User: The target is the Rieske iron-sulfur subunit of the cytochrome bc1 complex from Actinomycetes, possibly just one domain of it.

Target sequence: MTDPPGIPRRTVLGCAAACALAASAGCSAGRAEDPAPFTAAATDIPVGGGVVYAERSTIITQPNPGEFQAFSTACPHQGCAVTEIRDGQLVCPCHGSRFRLADGSVERGPARDALSRRAIQVSGTDLRIT

Starting minibinder, 71 residues: QPLTIETIYKEAKKYFEKNKKKYKDKKKLFKKMLKYNLKYFKKKGYDTKGFNDEDIYKLLEMAIKYLIENQ

The predicted pose of the binder on its target:
Amino acid sequence: MTDPPGIPRRTVLGCAAACALAASAGCSAGRAEDPAPFTAAATDIPVGGGVVYAERSTIITQPNPGEFQAFSTACPHQGCAVTEIRDGQLVCPCHGSRFRLADGSVERGPARDALSRRAIQVSGTDLRIT
Amino acid sequence: QPLTIETIYKEAKKYFEKNKKKYKDKKKLFKKMLKYNLKYFKKKGYDTKGFNDEDIYKLLEMAIKYLIENQ
């Protein structure tokens, strides 16, 4: 009964241990814990699409061949997790917000802010997300 | 010179743009592109550190399919 590795359950307590989790880090199911770094394979990321790494609270996209982006799954509307990639868009199932693969910008509300980015580094075929 | 995923795409795109009008049959174009580009990287002596042959094949296949489908 182990949690999926690479998704720390430490709230964004890294923002402040005394911070009321319900206030800032207590954002919804997508809780604002700092996700642990991890490595993904570039060969797993479809061109013009992406992969949701739910256990890592991260989406990796390849909007154009050889171009990789990483985003938090936390939907900025009410903190639901973006769990779907459909019709070339990142989809939050809670209220139907949609975001662009290339930069996480809002394509359809009710979300009003882009998805947060995660740093991504390419080395050979390894994608390192931090 | 190090091989990168970006280089794989750039060379596939270069070949595609040069040759796309020669082949009406997309399957034939795909096979020609794959064969040419696999040879190209070996011939040019790229440093393939961080890539095995299977990875290069998969990346090239994805890039070529994308190029053909989005013309």

Where does the binder sit?

Advisor: On a site made largely of loops, around the target's Thr43, Val47, Pro65, Phe68, Gly124 and Thr125. All structures and binding outcomes here are computed, not measured. Each design is compared with the parent, meaning the best design so far.

User: For E17L/A63I, which way does binding move?

Advisor: Upward: predicted binding improves. In the binder's helix 4, Ala63 has no lasting target contact, whereas the larger Ile63 rests against the target's Pro65. Position 17, in helix 1, stays off the target either way. The added nonpolar contact may help, but neither substitution is tested alone. Both carry forward.

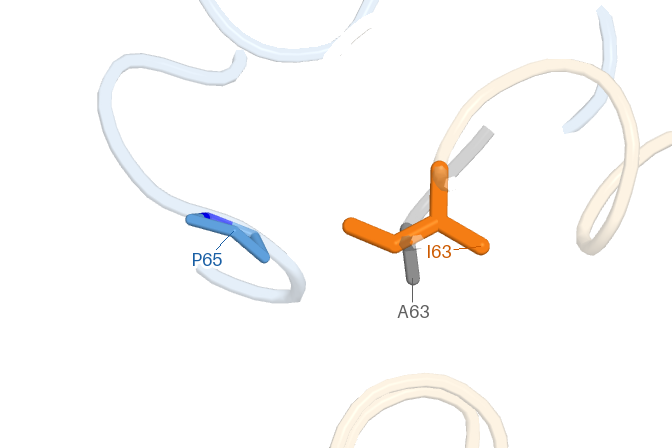
A63I beside the target's Pro65, with the old side chain gray, the new one orange and the target blue. Each close-up shows one of several predicted models, with close polar atoms joined by dashes; a bond that most other predictions lack is treated as absent in the text.

User: What's the verdict on D55L/K58Y?

Advisor: Unfavourable, with far weaker predicted binding. In the parent's helix 4, Asp55 hydrogen-bonds to the target's Thr125 and Lys58 lies against its Thr43. The variant cannot be placed reliably. Leucine's side chain cannot make that hydrogen bond, which may contribute. The parent stays.

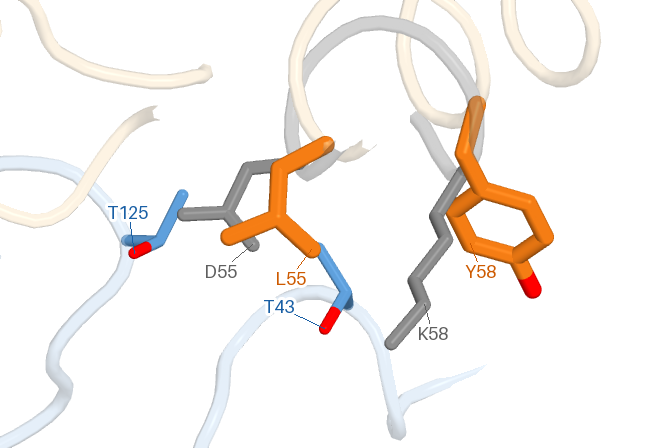
D55L/K58Y with the target's Thr43 and Thr125.

User: Is F51D a stronger binder than the parent, or a weaker one?

Advisor: A much weaker one, by prediction. The binder's loop residue Phe51 covers the target's Gly124 and Thr125, and with aspartate no dependable pose emerges. Glycine leaves backbone exposed for a flat ring to lie on, a role that probably suits a short, charged group poorly.

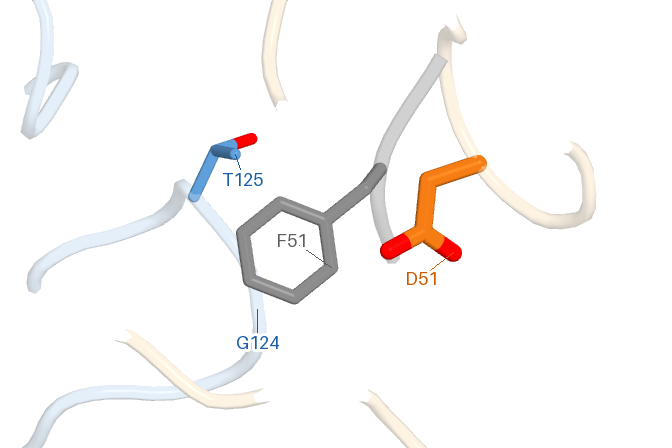
F51D with the target's Gly124 and Thr125.

User: True or false: L59V binds less tightly than the parent.

Advisor: True, it is predicted to bind less tightly. Leu59, in helix 4, presses on the target's Thr43. Valine only grazes Thr43 and Thr125, and the binder's Met62 loses its own contact with Thr43. One carbon shorter, valine seems to lack the reach, so leucine stays.

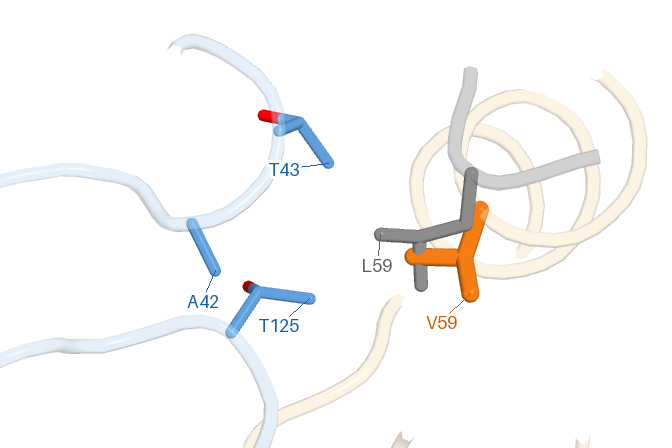
L59V with the target's Ala42, Thr43 and Thr125.

User: In which direction does I5A/E6T take binding?

Advisor: Downward: predicted binding deteriorates sharply. In helix 1, Ile5 sits against the target's Phe68, while Glu6 has no persistent partner. The variant has no trustworthy pose. Losing hydrophobic bulk at position 5 is a plausible cause, though the two substitutions are not separated.

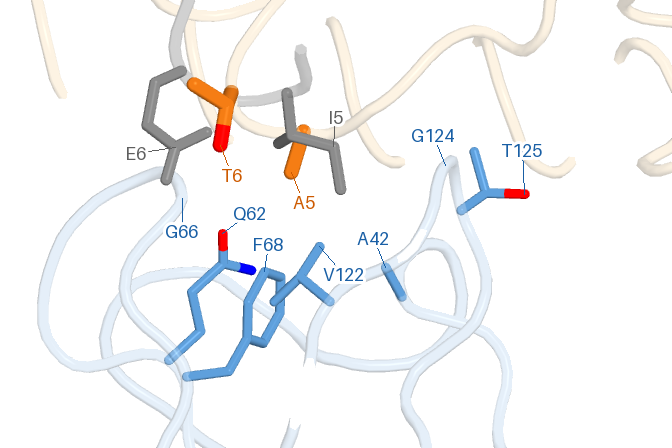
I5A/E6T with nearby target residues, including Ala42, Gly66 and Phe68.

User: And the verdict on A12V?

Advisor: Favourable: modelled binding improves. Neither alanine nor valine at this helix 1 position keeps a target contact. The one new feature is that the binder's Glu6 comes near the target's Glu67, a pairing of like charges, so the contacts don't explain the gain. Val12 joins the parent.

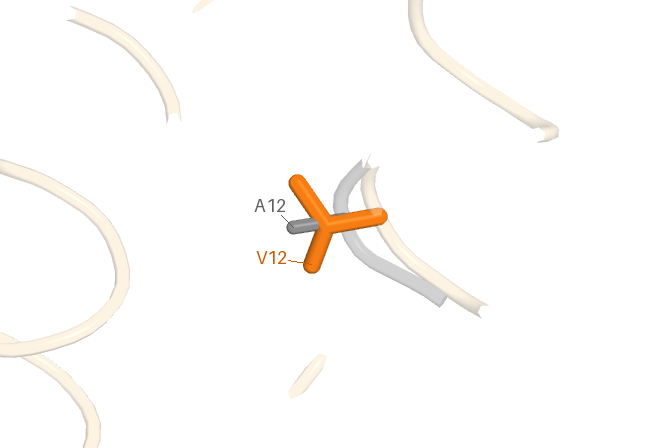
A12V, with no target residue near enough to draw.

User: Which describes I5V/I63A better, stronger than the parent or weaker?

Advisor: Weaker, as predicted. Val5 still meets the target's Gly66 and Phe68, as Ile5 does, but Ala63 gives up isoleucine's light touch on the target's Pro65. The binder's Met62 also leaves the target's Val47, although its Tyr9 and Asp55 gain contacts. The smaller side chains may fill the interface less well. Both isoleucines stay.

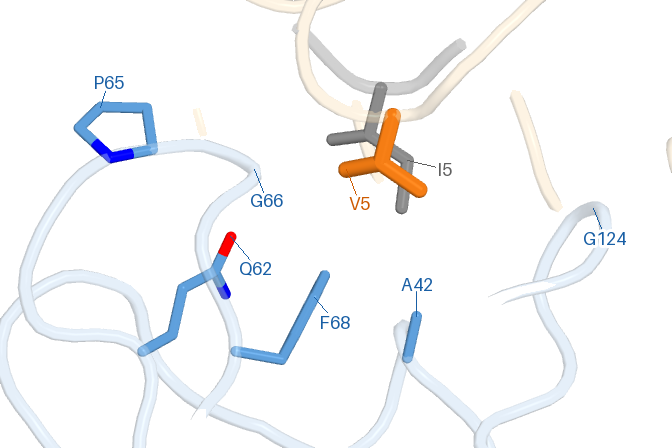
I5V with nearby target residues, including Pro65, Gly66 and Phe68.

User: True or false: G50Q/Y66R holds the target less tightly than the parent does.

Advisor: True, far less tightly in the prediction. The binder's Gly50 makes a backbone-to-backbone hydrogen bond with the target's Thr125; Gln50 bonds instead to the target's Ser123 and Gly124 backbone. In helix 4, Tyr66 lies across the target's Val47 and Pro65 and hydrogen-bonds to its Asn64, while Arg66 keeps only Val47. Either the altered loop bonding or the missing ring could be responsible.

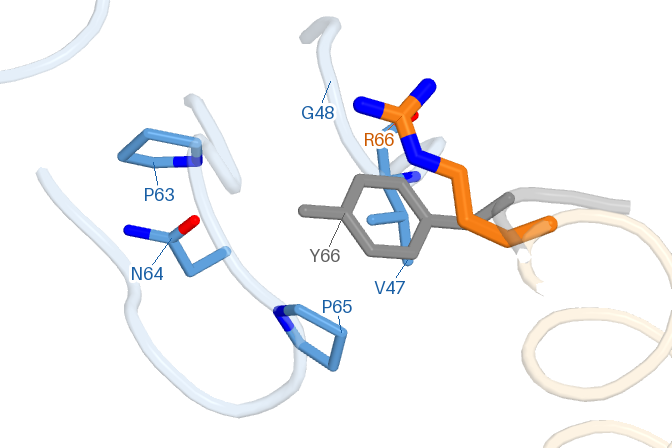
Y66R with target residues including Val47, Asn64 and Pro65.

User: For E6Q/Y66W, what is the direction of any change?

Advisor: Upward: computed binding improves. Glu6 sits near the target's similarly charged Glu67, whereas neutral Gln6 nestles against the target's Gly66 and hydrogen-bonds to its backbone. Trp66 loses tyrosine's bond to the target's Asn64 but still covers Val47 and Pro65. Relieved repulsion, the new bond or the broader ring could each help. Both substitutions enter the parent.

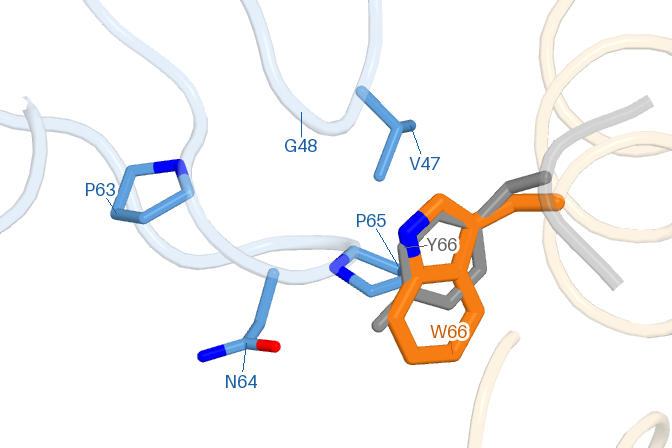
Y66W with target residues including Val47, Asn64 and Pro65.

User: What's the verdict on F51I?

Advisor: Unfavourable, with weaker binding expected. Like phenylalanine, Ile51 contacts the target's Gly124 and Thr125, but the binder's neighbouring Gly50 loses its backbone bond to Thr125. Hydrophobicity alone seems insufficient here, and the flat ring may help seat the loop.

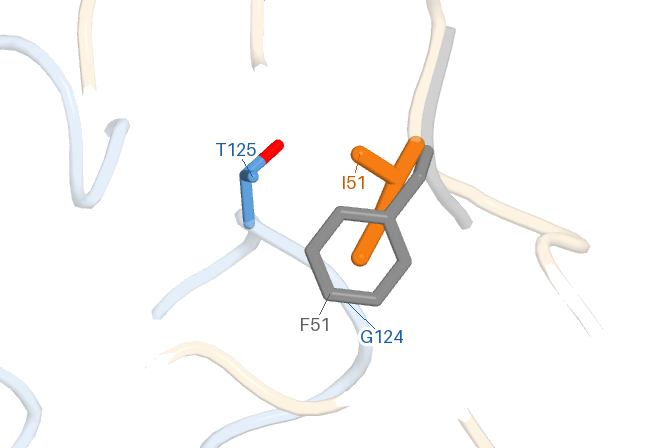
F51I with the target's Gly124 and Thr125.

User: Is L38A/E61K stronger or weaker than the parent?

Advisor: Neither; it is predicted to bind about equally. Position 38 in helix 3 and position 61 in helix 4 make no lasting target contact before or after, which may explain the tolerance. The binder's Gln6 loses its bond to the target's Gly66 without evident cost. The parent is kept.

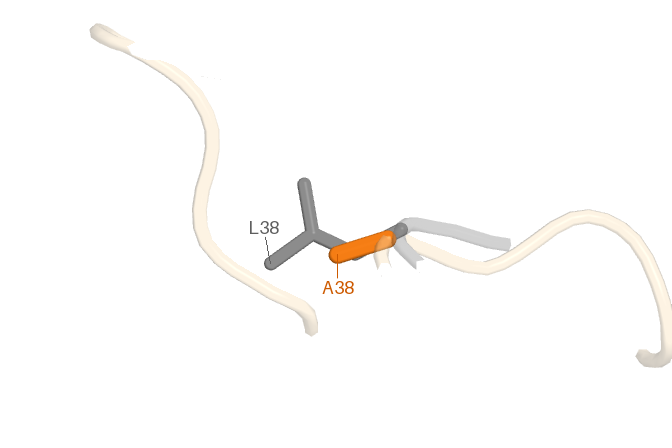
L38A, with no target residue within drawing range.

User: True or false: L59E/W66Y binds less tightly than the parent.

Advisor: True, and the predicted loss is large. The parent sets Leu59 on the target's Thr43 and Trp66 on its Val47 and Pro65, while the variant's placement is uncertain. Tyr66 serves in earlier parents, so suspicion falls on glutamate bringing charge into a packed spot, though it isn't tested alone.

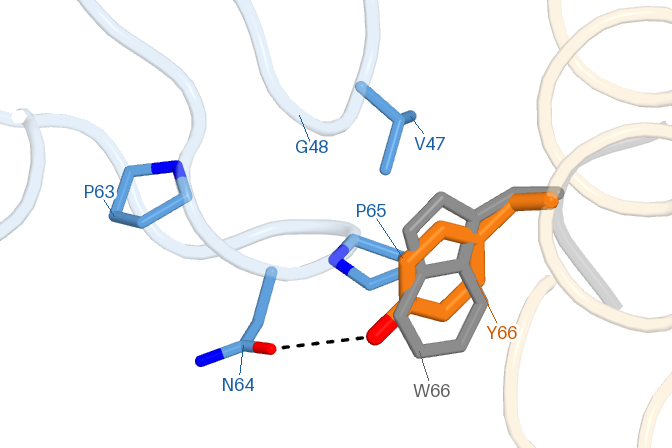
W66Y with target residues including Val47, Asn64 and Pro65.

User: Which way does binding go with I5K?

Advisor: Downward: modelled binding deteriorates greatly. Ile5 fits against the target's Gly66 and Phe68, but with lysine the binder adopts a different pose, and Lys5 hydrogen-bonds to the target's Asn64. A charged tip probably cannot stand in for nonpolar contact with Phe68.

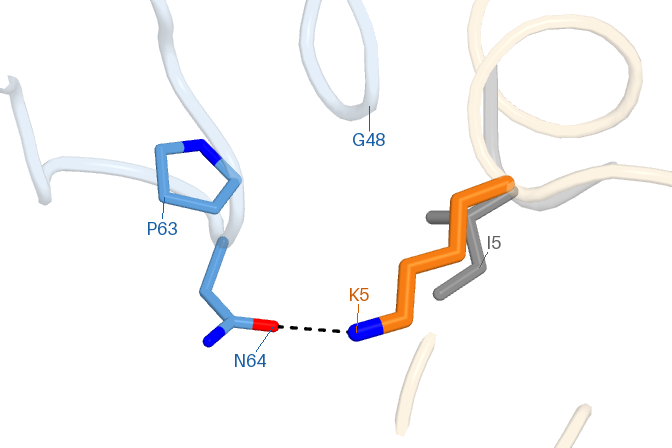
I5K, with the old binder overlaid on the new pose, beside the target's Gly48, Pro63 and Asn64.

User: What's the verdict on I5M/I63M?

Advisor: Unfavourable: predicted binding weakens. Met5 keeps the target's Gly66 and Phe68 and adds Ala42, while Met63, like isoleucine, just brushes the target's Pro65. The binder's Leu59 gains contact with the target's Thr125, but its Gly50 loses the backbone bond there. Flexible methionines may seat the binder less precisely than branched isoleucines.

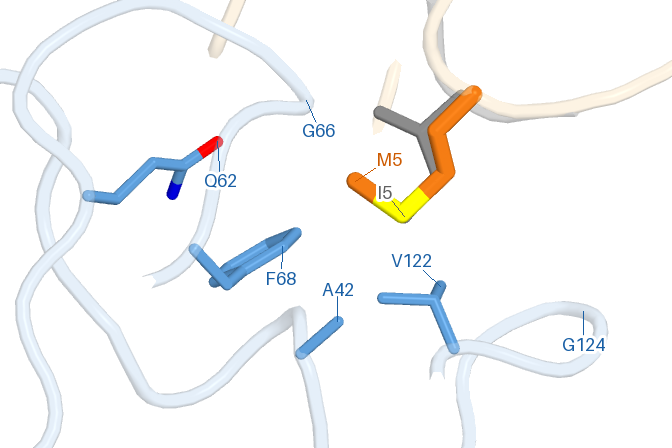
I5M with target residues including Ala42, Gly66 and Phe68.

User: Is D55E/W66Y a stronger or a weaker binder than the parent?

Advisor: Neither; computed binding is about equivalent. Glu55 preserves aspartate's contacts with the target's Thr43 and Thr125, including the hydrogen bond. Tyr66 covers the target's Val47 and Pro65 as tryptophan does and adds a bond to Asn64, while the binder's Gln6 loses its bond to the target's Gly66. Conserved chemistry likely accounts for the tie, and the parent stands.

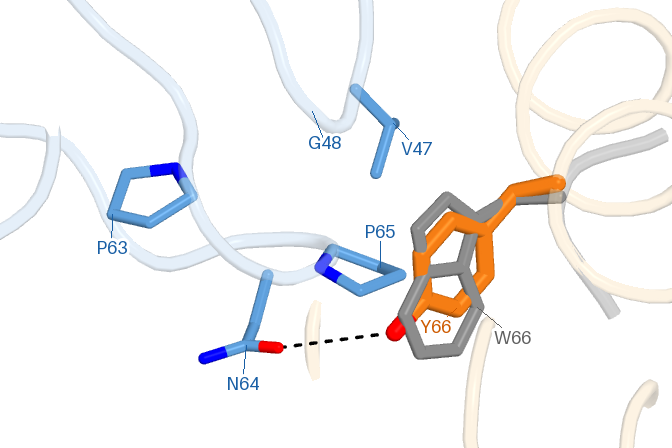
W66Y shown against target residues including Val47, Asn64 and Pro65.

User: True or false: D55I/W66N binds less tightly than the parent.

Advisor: True, it is expected to bind much less tightly. Ile55 only skims the target's Thr43 and Thr125 and lacks aspartate's hydrogen bond. Asn66 retains the target's Val47 but not Pro65, and the binder's Gly50 loses its backbone bond to Thr125. Contacts thin out at both positions, so either substitution may be to blame.

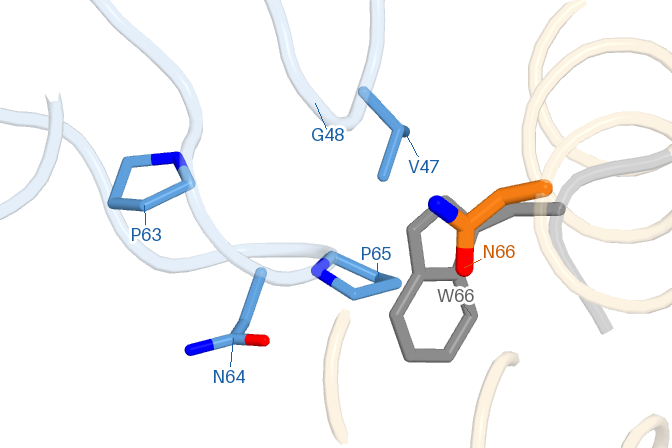
W66N with target residues including Val47 and Pro65.

User: For D55T/K58L, which way does binding move?

Advisor: Neither way: predicted binding is about the same. Thr55 stays against the target's Thr125, though without aspartate's hydrogen bond or its contact with Thr43, so that bond appears dispensable here. Leu58 meets the target's Thr43 as lysine does, suggesting that this contact needs a carbon chain more than a charge. The parent is unchanged.

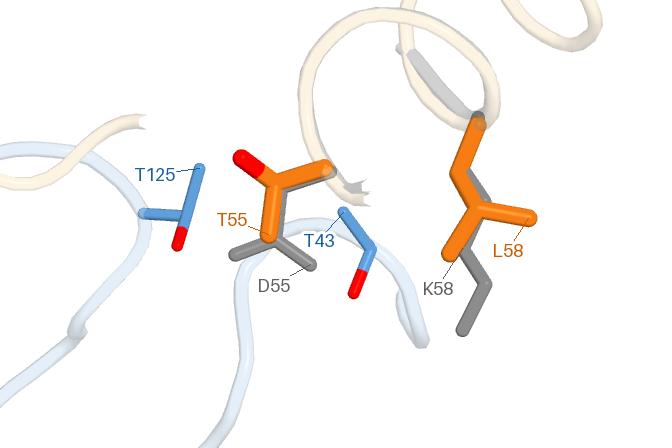
D55T/K58L with the target's Thr43 and Thr125.

User: Which design is best overall?

Advisor: The one carrying E6Q/A12V/E17L/A63I/Y66W. It is predicted to bind far better than the starting design, and its interface is modelled with confidence.

Its sequence: QPLTIQTIYKEVKKYFLKNKKKYKDKKKLFKKMLKYNLKYFKKKGYDTKGFNDEDIYKLLEMIIKWLIENQ

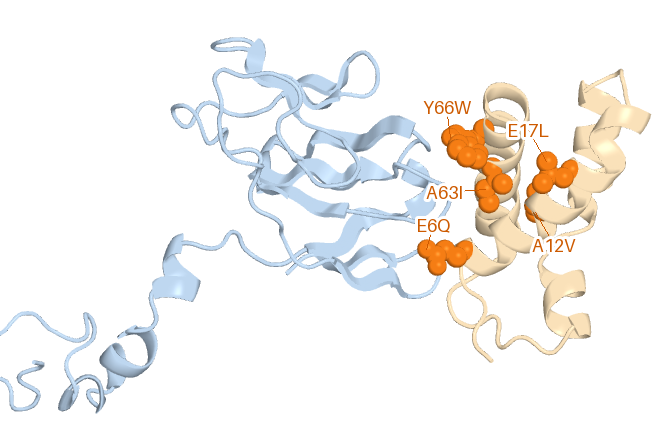
The whole final complex, with the target pale blue, the binder pale orange and side chains that differ from the start as orange spheres.

User: What does this target want from a binder?

Advisor: The predictions favor well-fitted nonpolar side chains: Ile5 against the target's Gly66 and Phe68, Phe51 over its Gly124 and Thr125, and Leu59 on its Thr43, with the binder's Met62 alongside. They also favor an aromatic ring at binder position 66, tryptophan or tyrosine, spanning the target's Val47 and Pro65, and a binder loop that keeps Gly50 bonded to the backbone of the target's Thr125.

Paired substitutions give less certain guidance. Binder position 55 accepts polar aspartate, glutamate or threonine, whereas designs with leucine or isoleucine there fare far worse. Position 58 takes lysine or leucine. Neutral Gln6, Leu17 and Ile63 each arrive in an improved pair, while Val12 helps on its own without a steady target contact.

The predictions argue most strongly against charge at binder positions 5 and 51, and probably 59. Even mild nonpolar swaps at those three positions accompany weaker predicted binding, so shape appears to matter as well as hydrophobicity.